# Reading a minibinder interface on a YbjN domain-containing protein

The target is a YbjN domain-containing protein from Corynebacterium, and the sequence shown may be one domain of it.

Target sequence: MISAVTLERVRSAMQYFGIELAPHEEIATANLNGYPVTFAVIGRAILIVRADCTTDEPVADGNPAKFLACNHFNAFNFQCKAAIMDRIENIVIRTECEIMVAAGMTDDQLRAALKESVDHILQAQKAIAQLADSMS

Starting binder, 88 residues: GFKVSDLSAEELKERLKRYFKEKYGIDLEVFFEYDPSDDELYLTVEFKLYPDTTNYVKFVFDDDDEKNLSKYLEYVIRRMDKYIDAAR

A model of the two together, with the target as the first chain:
């Protein structure tokens, strides 16, 4: 049955995979493979799945290698997007999928979309780290 | 301080777009985004260095920044200059 995608359904779908999401107001989170992962549903239309990597590299050092790695990743990967977070103490690499959910989903569709998105954002973090190391 | 702001948010966005258009020939998309996951406001700068590739940088924007947008603008310009120069 196709139904509206809600944060509660996202939590239930992730529980199907044995992953308990911690709710906090409008989002739900988990630590997956050492990355904080965030799930949010915006206006019943967009499901956001993102991973953040807070690196040990200070923004103040001014090294662009991680930006260049994100730029290269985005050039060849269209399943998710990568960004640099700046004006903070350490560089953060954010990888994010946006899933259009306005039409609703079945439980099977939602489970598949979440698994695919989580896999993509985590694989992206590894790929970007490798790219950044090669550009140093 | 005495002044709430020496620029408007719209002026900040216009100055960023003009600076990078004049210096690099790059068209920026610039917009503020609220992120509920960390309860932070961001200035998101989106641009293409190559036709098929969109680049993103997000700059944390806090309450002190609202009171001195000129200083914030200077910071964003310095950081964006470094990113773009490295990619050229």

Every structure and every verdict below is computed, not measured: models of the complex are built and their interfaces scored to predict the effect on binding.

## Helix 3 against Phe67 and Asp86

Trial 1 is p.Tyr83Met, in the binder's third helix. The starting design serves as the first working design, and a swap joins it only if the modelled interface improves. Tyr83 lies against the target's Phe67 and hydrogen-bonds to the target's Asp86. Methionine keeps an apolar chain but has no hydroxyl.

The modelled interface deteriorates badly, so Tyr83 stays. The model doesn't settle on a reliable arrangement for the methionine version, which leaves no contacts to interpret and the cause open.

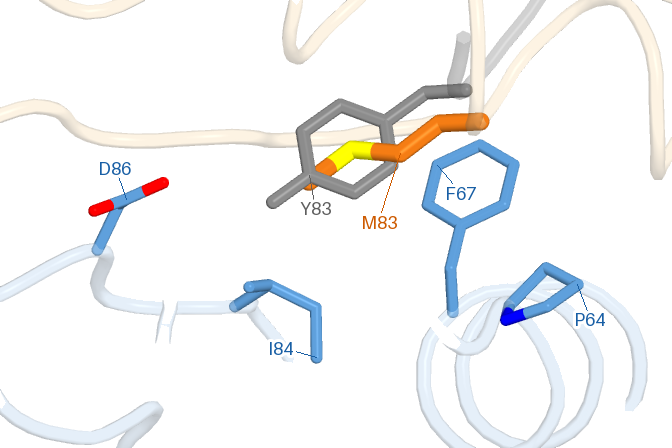
Close-up of p.Tyr83Met, with the old side chain in gray, the new one in orange, and the target's Pro64, Phe67, Ile84 and Asp86 in blue. The close-ups each come from a single predicted structure, whose polar contacts are dashed; the description keeps to bonds found in a majority of the models.

## Helix 2 beside Arg87 and Ile88

Trial 2 is p.Asp65Tyr, in the binder's short second helix. Asp65 forms a salt bridge with the target's Arg87, and the swap trades that charge for a large aromatic ring.

The modelled interface improves, and Tyr65 enters the working design. The new ring itself only grazes the target's Ile88. Elsewhere, the binder's Asp62 also loses its salt bridge with Arg87, while Asp38 gains one and Tyr42 gains a hydrogen bond to the same arginine. The binder's Tyr75 now rests on Ile88. Arg87 still has an acidic partner, which may be why losing Asp65 is affordable.

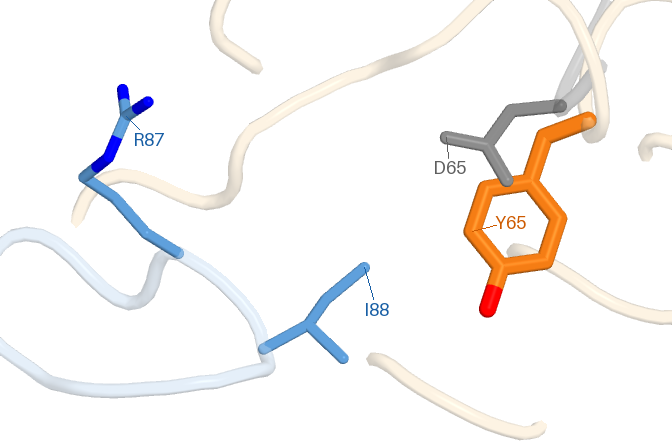
Close-up of p.Asp65Tyr beside the target's Arg87 and Ile88.

## Strand 3 along the target's Ile84–Ile88 stretch

Trial 3 is p.Phe59Met, in the binder's third strand. Phe59 packs against the target's Asp86, and methionine would put a flexible, unbranched chain where the flat ring was.

Here the modelled interface deteriorates, and Phe59 remains. Met59 still touches Asp86, but the binder's Tyr75 no longer packs on that residue. The loss of the rigid aromatic ring may matter, though the contacts explain the result only in part.

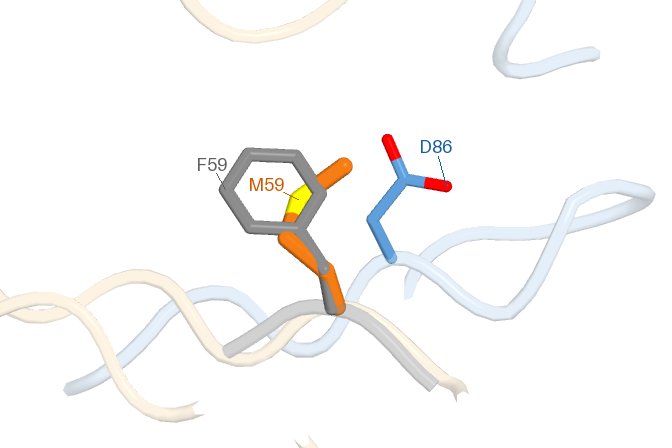
Close-up of p.Phe59Met beside the target's Asp86.

Trial 4, p.Lys58Ala, is next door on the same strand. The backbone of Lys58 hydrogen-bonds with the backbones of the target's Ile84 and Asp86, while its side chain lies against Met85. Alanine removes nearly all of that side chain, including its charge.

The modelled interface improves, and Ala58 joins Tyr65 in the working design. The backbone pairing survives, as does contact with Met85. The binder's Glu40 gains a salt bridge with Arg87, Val57 now packs on Ile84, and the Tyr75 side chain reaches the backbone of Asp86. A small residue probably suits the limited room beside Met85.

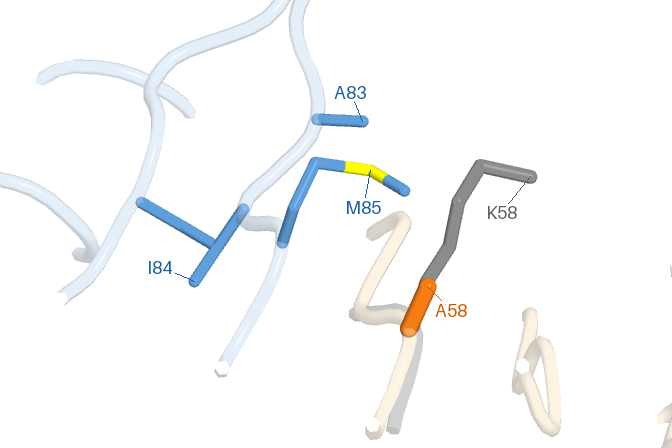
Close-up of p.Lys58Ala beside the target's Ala83, Ile84 and Met85.

Trial 5 stays at this position with p.Ala58Leu. Ala58 has the strand pairing with Ile84 and Asp86 and a light contact with Met85; leucine is also apolar, but much bulkier.

This time the modelled interface deteriorates sharply, and Ala58 is retained. Leu58 keeps every direct contact alanine had, so the trouble shows up elsewhere: Asp38 and Tyr42 both lose their contacts with Arg87, and Val57 comes away from Ile84. Side-chain size is the likely problem, since both longer residues tried here fare worse than alanine.

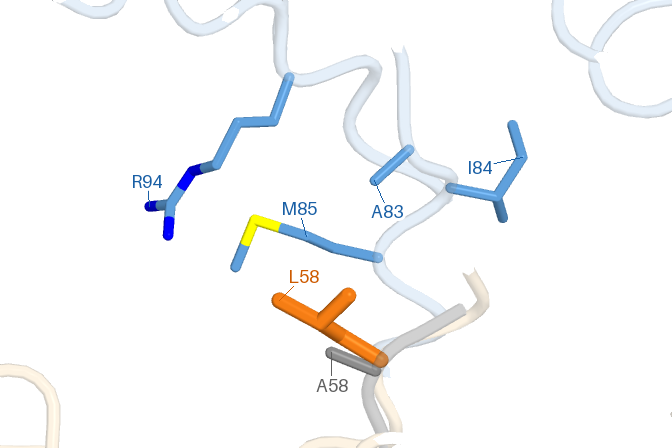
Close-up of p.Ala58Leu beside the target's Ala83, Ile84, Met85 and Arg94.

Trial 6 is p.Tyr56Glu, two residues earlier on the strand. Tyr56 packs on the target's Lys81 and Ala83, and its backbone pairs with that of Ile84. Glutamate replaces the ring with a negative charge.

The modelled interface holds about level, so the working design keeps Tyr56. Glu56 forms a salt bridge with Lys81, still touches Ala83 and preserves the backbone pairing. Charge attraction to the lysine plausibly makes up for the missing ring.

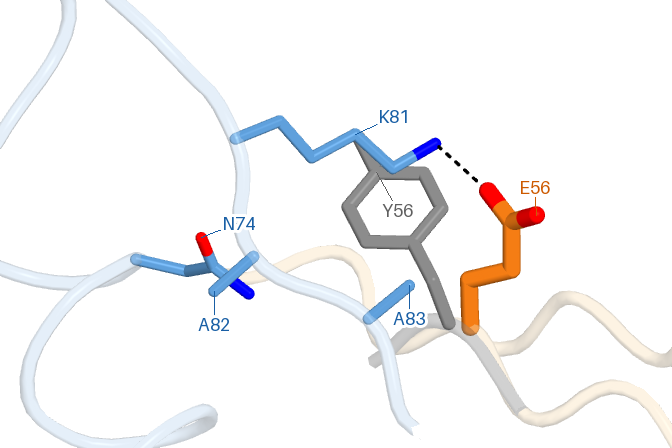
Close-up of p.Tyr56Glu beside the target's Asn74, Lys81, Ala82 and Ala83.

## Helix 3 from Gly62 to Ile88

Trial 7 is p.Lys82Tyr, on the binder's third helix. Lys82 makes only slight contact with the target's Asp61, and tyrosine brings a ring and a hydroxyl to this edge.

The modelled interface barely shifts, and the working design is unchanged. The Tyr82 side chain hydrogen-bonds to the backbone of the target's Gly62, but the binder's Phe47 and Leu49 both lose their packing on Phe67. The new polar contact may simply be offset by that lost apolar contact.

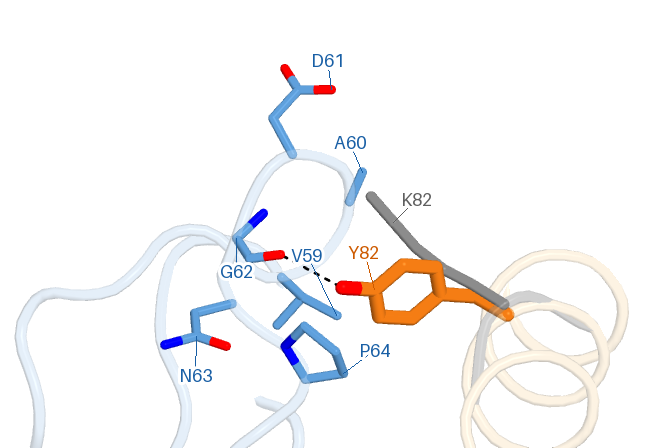
Close-up of p.Lys82Tyr beside the target's Val59, Ala60, Asp61, Gly62, Asn63 and Pro64.

Trial 8, p.Tyr75Gln, lies two helical turns earlier. The Tyr75 side chain hydrogen-bonds to both the side chain and the backbone of the target's Asp86, and packs on Asp86 and Ile88. Glutamine stays polar but is smaller and has no ring.

The modelled interface deteriorates severely, and Tyr75 stays. Gln75 has no lasting contact with the target, and the binder's Arg79 also loses its packing on Asp86. The shorter side chain probably cannot replace a large ring that serves both a polar and an apolar neighbor.

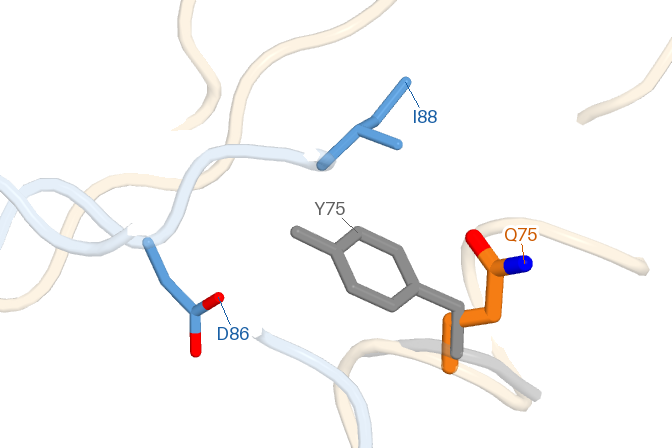
Close-up of p.Tyr75Gln beside the target's Asp86 and Ile88.

## The loop and strand 3 near Phe67 and Asn74

Trial 9 is p.Thr54Ser, in the loop leading into strand 3. Thr54 uses its backbone, not its side chain, to hydrogen-bond to the target's Asn74. Serine keeps the hydroxyl and drops a methyl group.

There is next to no change in the modelled interface, and Thr54 remains. The backbone hydrogen bond persists, as one might expect when the swap alters only a side chain that isn't making the contact.

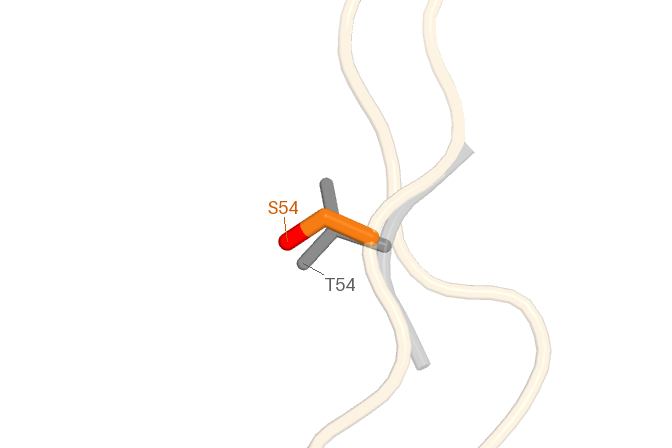
Close-up of p.Thr54Ser, where no target residue is close enough to be drawn.

Trial 10 moves one residue along, to p.Asn55Gln. Asn55 packs on the target's Phe67 and Asn71, and glutamine carries the same amide group on a longer chain.

The modelled interface is much as before, so Asn55 is kept. Gln55 holds on to Asn71 but gives up Phe67, and Tyr75 no longer packs on Asp86. Retaining an amide next to Asn71 may be enough to compensate.

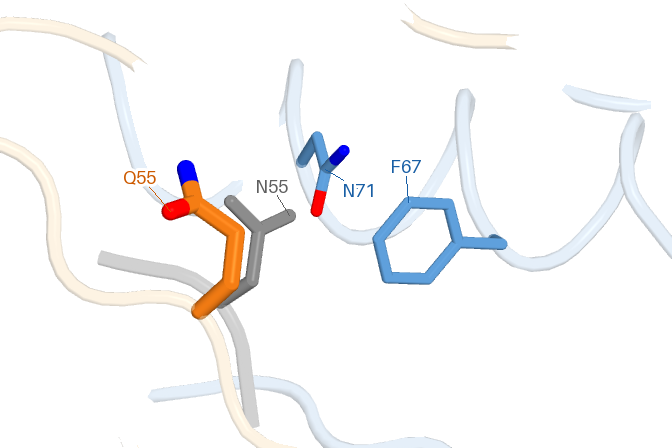
Close-up of p.Asn55Gln beside the target's Phe67 and Asn71.

## Helices 2 and 3 in the updated design

Trial 11, p.Tyr65Ile, returns to helix 2. Tyr65 skims the target's Ile88, and isoleucine offers a smaller apolar side chain without a ring.

The modelled interface stays roughly where it was, and Tyr65 is retained. Ile65 makes the same marginal contact with Ile88, while several helix 3 contacts rearrange around it. An uncharged, apolar side chain seems to be sufficient here, which suggests that the aromatic ring is not essential.

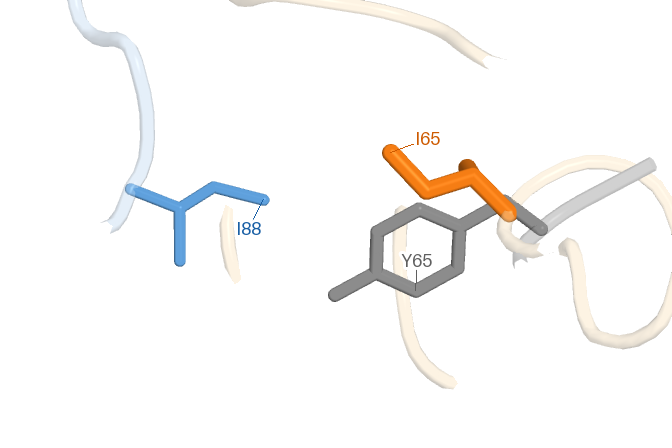
Close-up of p.Tyr65Ile beside the target's Ile88.

Trial 12 repeats p.Tyr83Met, now with Tyr65 and Ala58 in place. Tyr83 again packs on the target's Phe67 and hydrogen-bonds to Asp86.

In this setting the modelled interface neither gains nor loses appreciably, and Tyr83 stays. Met83 has a dependable pose and keeps its packing on Phe67, though it loses the hydrogen bond to Asp86. Apolar contact with the ring may carry most of the value at this position. The two earlier swaps arrived between the trials, so neither can be singled out as the reason methionine is now tolerated.

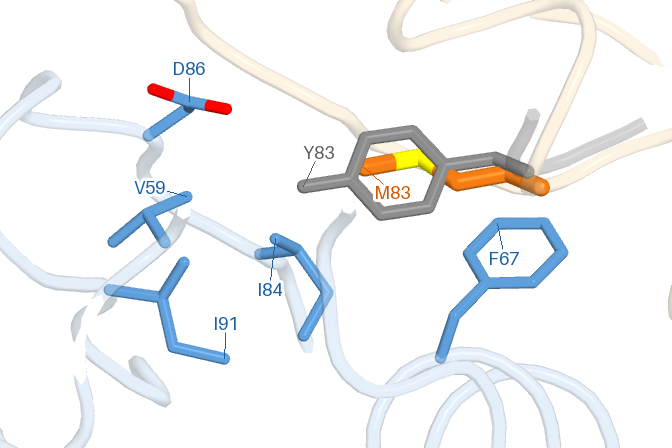
Close-up of p.Tyr83Met beside the target's Val59, Phe67, Ile84, Asp86 and Ile91.

## Around Phe67, Asn71 and Ala75

Trial 13 is p.Asn55Phe. Asn55 touches the target's Phe67 and Asn71, and phenylalanine swaps its amide for an apolar ring.

The modelled interface deteriorates, and Asn55 holds its place. Phe55 touches the same two residues, yet the binder's Phe47 and Leu49 lose their packing on Phe67. Unlike asparagine or glutamine, phenylalanine has nothing polar to offer Asn71, which may contribute.

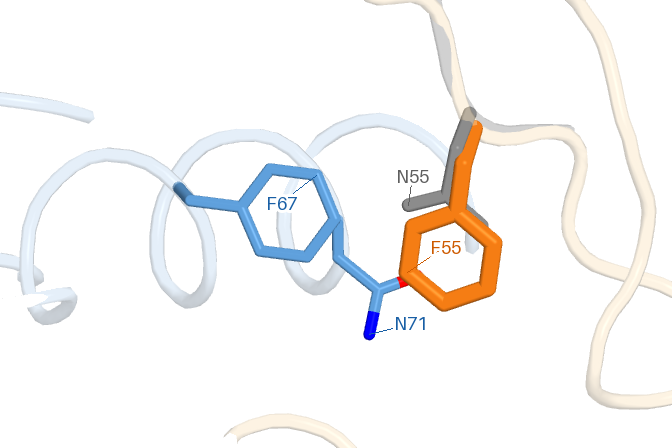
Close-up of p.Asn55Phe beside the target's Phe67 and Asn71.

Trial 14 is p.Thr53Leu, in the neighboring loop. Thr53 packs on the target's Asn71 and Ala75. Leucine is larger and has no hydroxyl.

The modelled interface deteriorates by a wide margin, leaving Thr53 in the working design. Leu53 leans on Asn74 and Ala75 instead. Asp38 and Tyr42 shift from the target's Arg87 to its Arg94, and Leu49 comes off Phe67. A bulky, wholly apolar side chain is probably a poor match for a surface lined with asparagines.

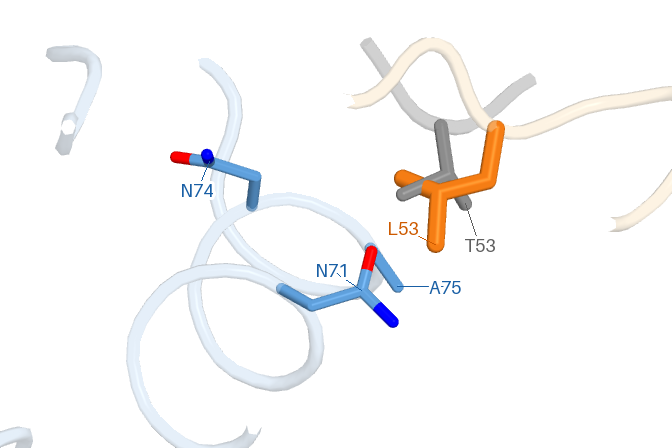
Close-up of p.Thr53Leu beside the target's Asn71, Asn74 and Ala75.

Trial 15 is p.Leu49Ile, in the loop before strand 3. Leu49 packs on the target's Phe67. Isoleucine has the same atoms, but branches closer to the backbone.

The modelled interface improves, and Ile49 is carried forward with Tyr65 and Ala58. It still packs on Phe67. On helix 3, the Arg79 side chain gains a hydrogen bond to the backbone of Val59, but loses contacts with Asp86 and Ile88, and Tyr75 loses one with the Asp86 backbone. These contacts don't account for the gain; the changed branching may fit Phe67 better.

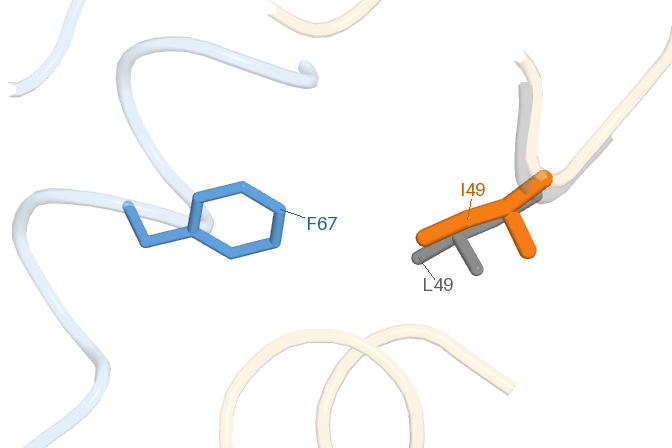
Close-up of p.Leu49Ile beside the target's Phe67.

## Helix 3, strand 3 and the binder's first loop

Trial 16 tests p.Tyr83Met once more, now alongside Ile49. Tyr83 has its familiar pair of contacts, packing on the target's Phe67 and a hydrogen bond to Asp86.

The modelled interface is essentially unaltered, and Tyr83 remains. Met83 keeps the Phe67 contact and forgoes the hydrogen bond, with no other contact changing. This again points to apolar packing as the part that counts most.

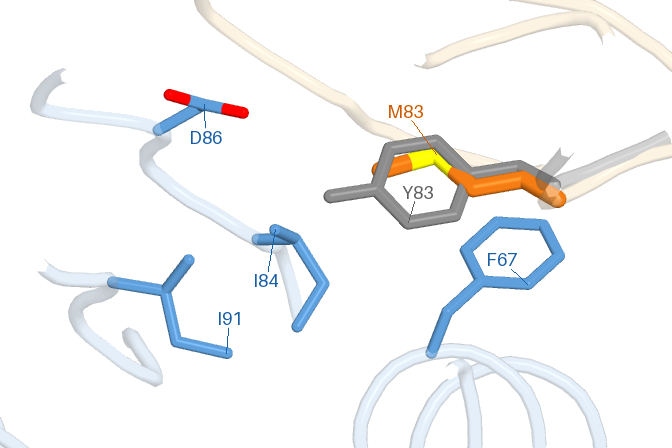
Close-up of p.Tyr83Met beside the target's Phe67, Ile84, Asp86 and Ile91.

Trial 17 is p.Val60Glu, at the end of strand 3. Val60 pairs through its backbone with the target's Asp86 and packs on Arg87 and Ile88. Glutamate adds a negative charge close to the arginine.

The modelled interface deteriorates, so Val60 is kept. Glu60 does form a salt bridge with Arg87, but the binder's Glu40 loses its own, and the packing on Ile88 disappears. The swap seems to replace one charge contact with another at the expense of an apolar one.

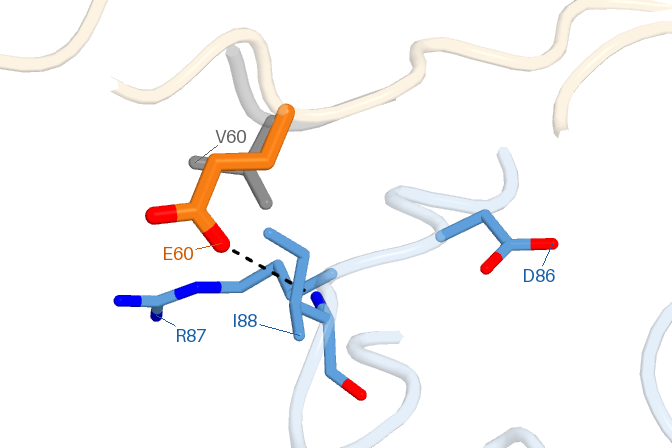
Close-up of p.Val60Glu beside the target's Asp86, Arg87 and Ile88.

Trial 18 is p.Lys3Ala, in the loop at the start of the binder. Lys3 has no lasting contact with the target, and alanine shortens it and removes its charge.

The modelled interface is practically the same, and Lys3 stays. Ala3 doesn't touch the target either, so a negligible effect is unsurprising.

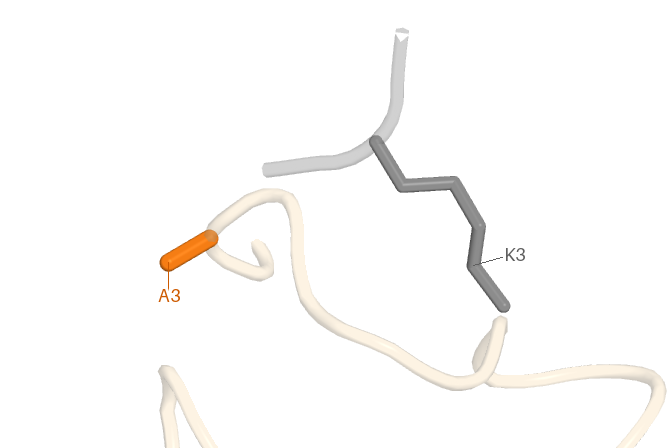
Close-up of p.Lys3Ala, with the old binder laid onto the new pose and no target residue close enough to be drawn.

## The design that emerges

The best design overall carries p.Lys58Ala/p.Asp65Tyr/p.Leu49Ile. Its modelled interface is far better than that of the starting design, and the model is confident in the pose.

Final binder: GFKVSDLSAEELKERLKRYFKEKYGIDLEVFFEYDPSDDELYLTVEFKIYPDTTNYVAFVFDDDYEKNLSKYLEYVIRRMDKYIDAAR

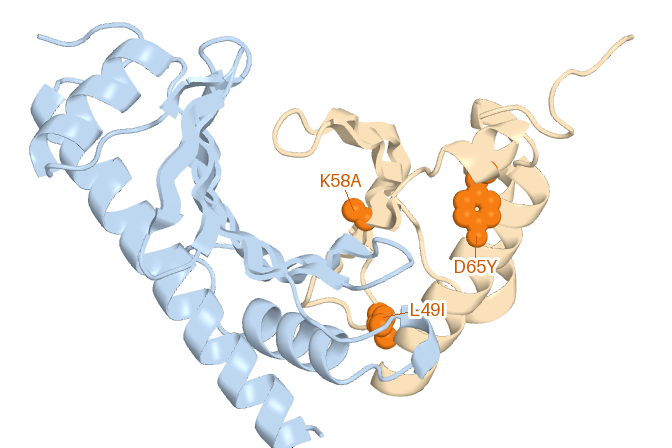
The whole final complex, with the target in pale blue, the binder in pale orange, and the side chains that differ from the start as orange spheres.

## What this target wants from a binder

The predictions favor a third strand that pairs with the target's Ile84–Asp86 backbone and carries side chains chosen position by position. Position 58, over Met85, calls for something small: alanine does better than lysine or leucine. Position 59 favors phenylalanine over methionine, and position 60 favors valine over glutamate, even though Arg87 is close by. Position 56 accepts either an aromatic ring or an acid beside Lys81.

Around Phe67, position 49 favors isoleucine over leucine. Nearby, position 55 tolerates either amide residue but not phenylalanine, and position 53 favors threonine over leucine.

On helix 3, Tyr75 looks hard to replace, judging by the one alternative tried, because it serves both Asp86 and Ile88. Position 83 accepts tyrosine or methionine in the later designs, though methionine fares badly in the starting one. On helix 2, position 65 favors tyrosine over aspartate, and isoleucine does about as well as tyrosine.

Acidic residues still have a place: in the final model, Asp35 bridges Arg50 and Arg94, while Asp38 and Glu40 reach Arg87. None of these three was varied, so their importance is inferred from contacts alone.

The predictions advise against bulk at position 58, large apolar groups beside the asparagines, and an added charge that costs packing on Ile88. They also show that a new contact is no guarantee of a better interface, and that the same swap can fare differently once its surroundings change.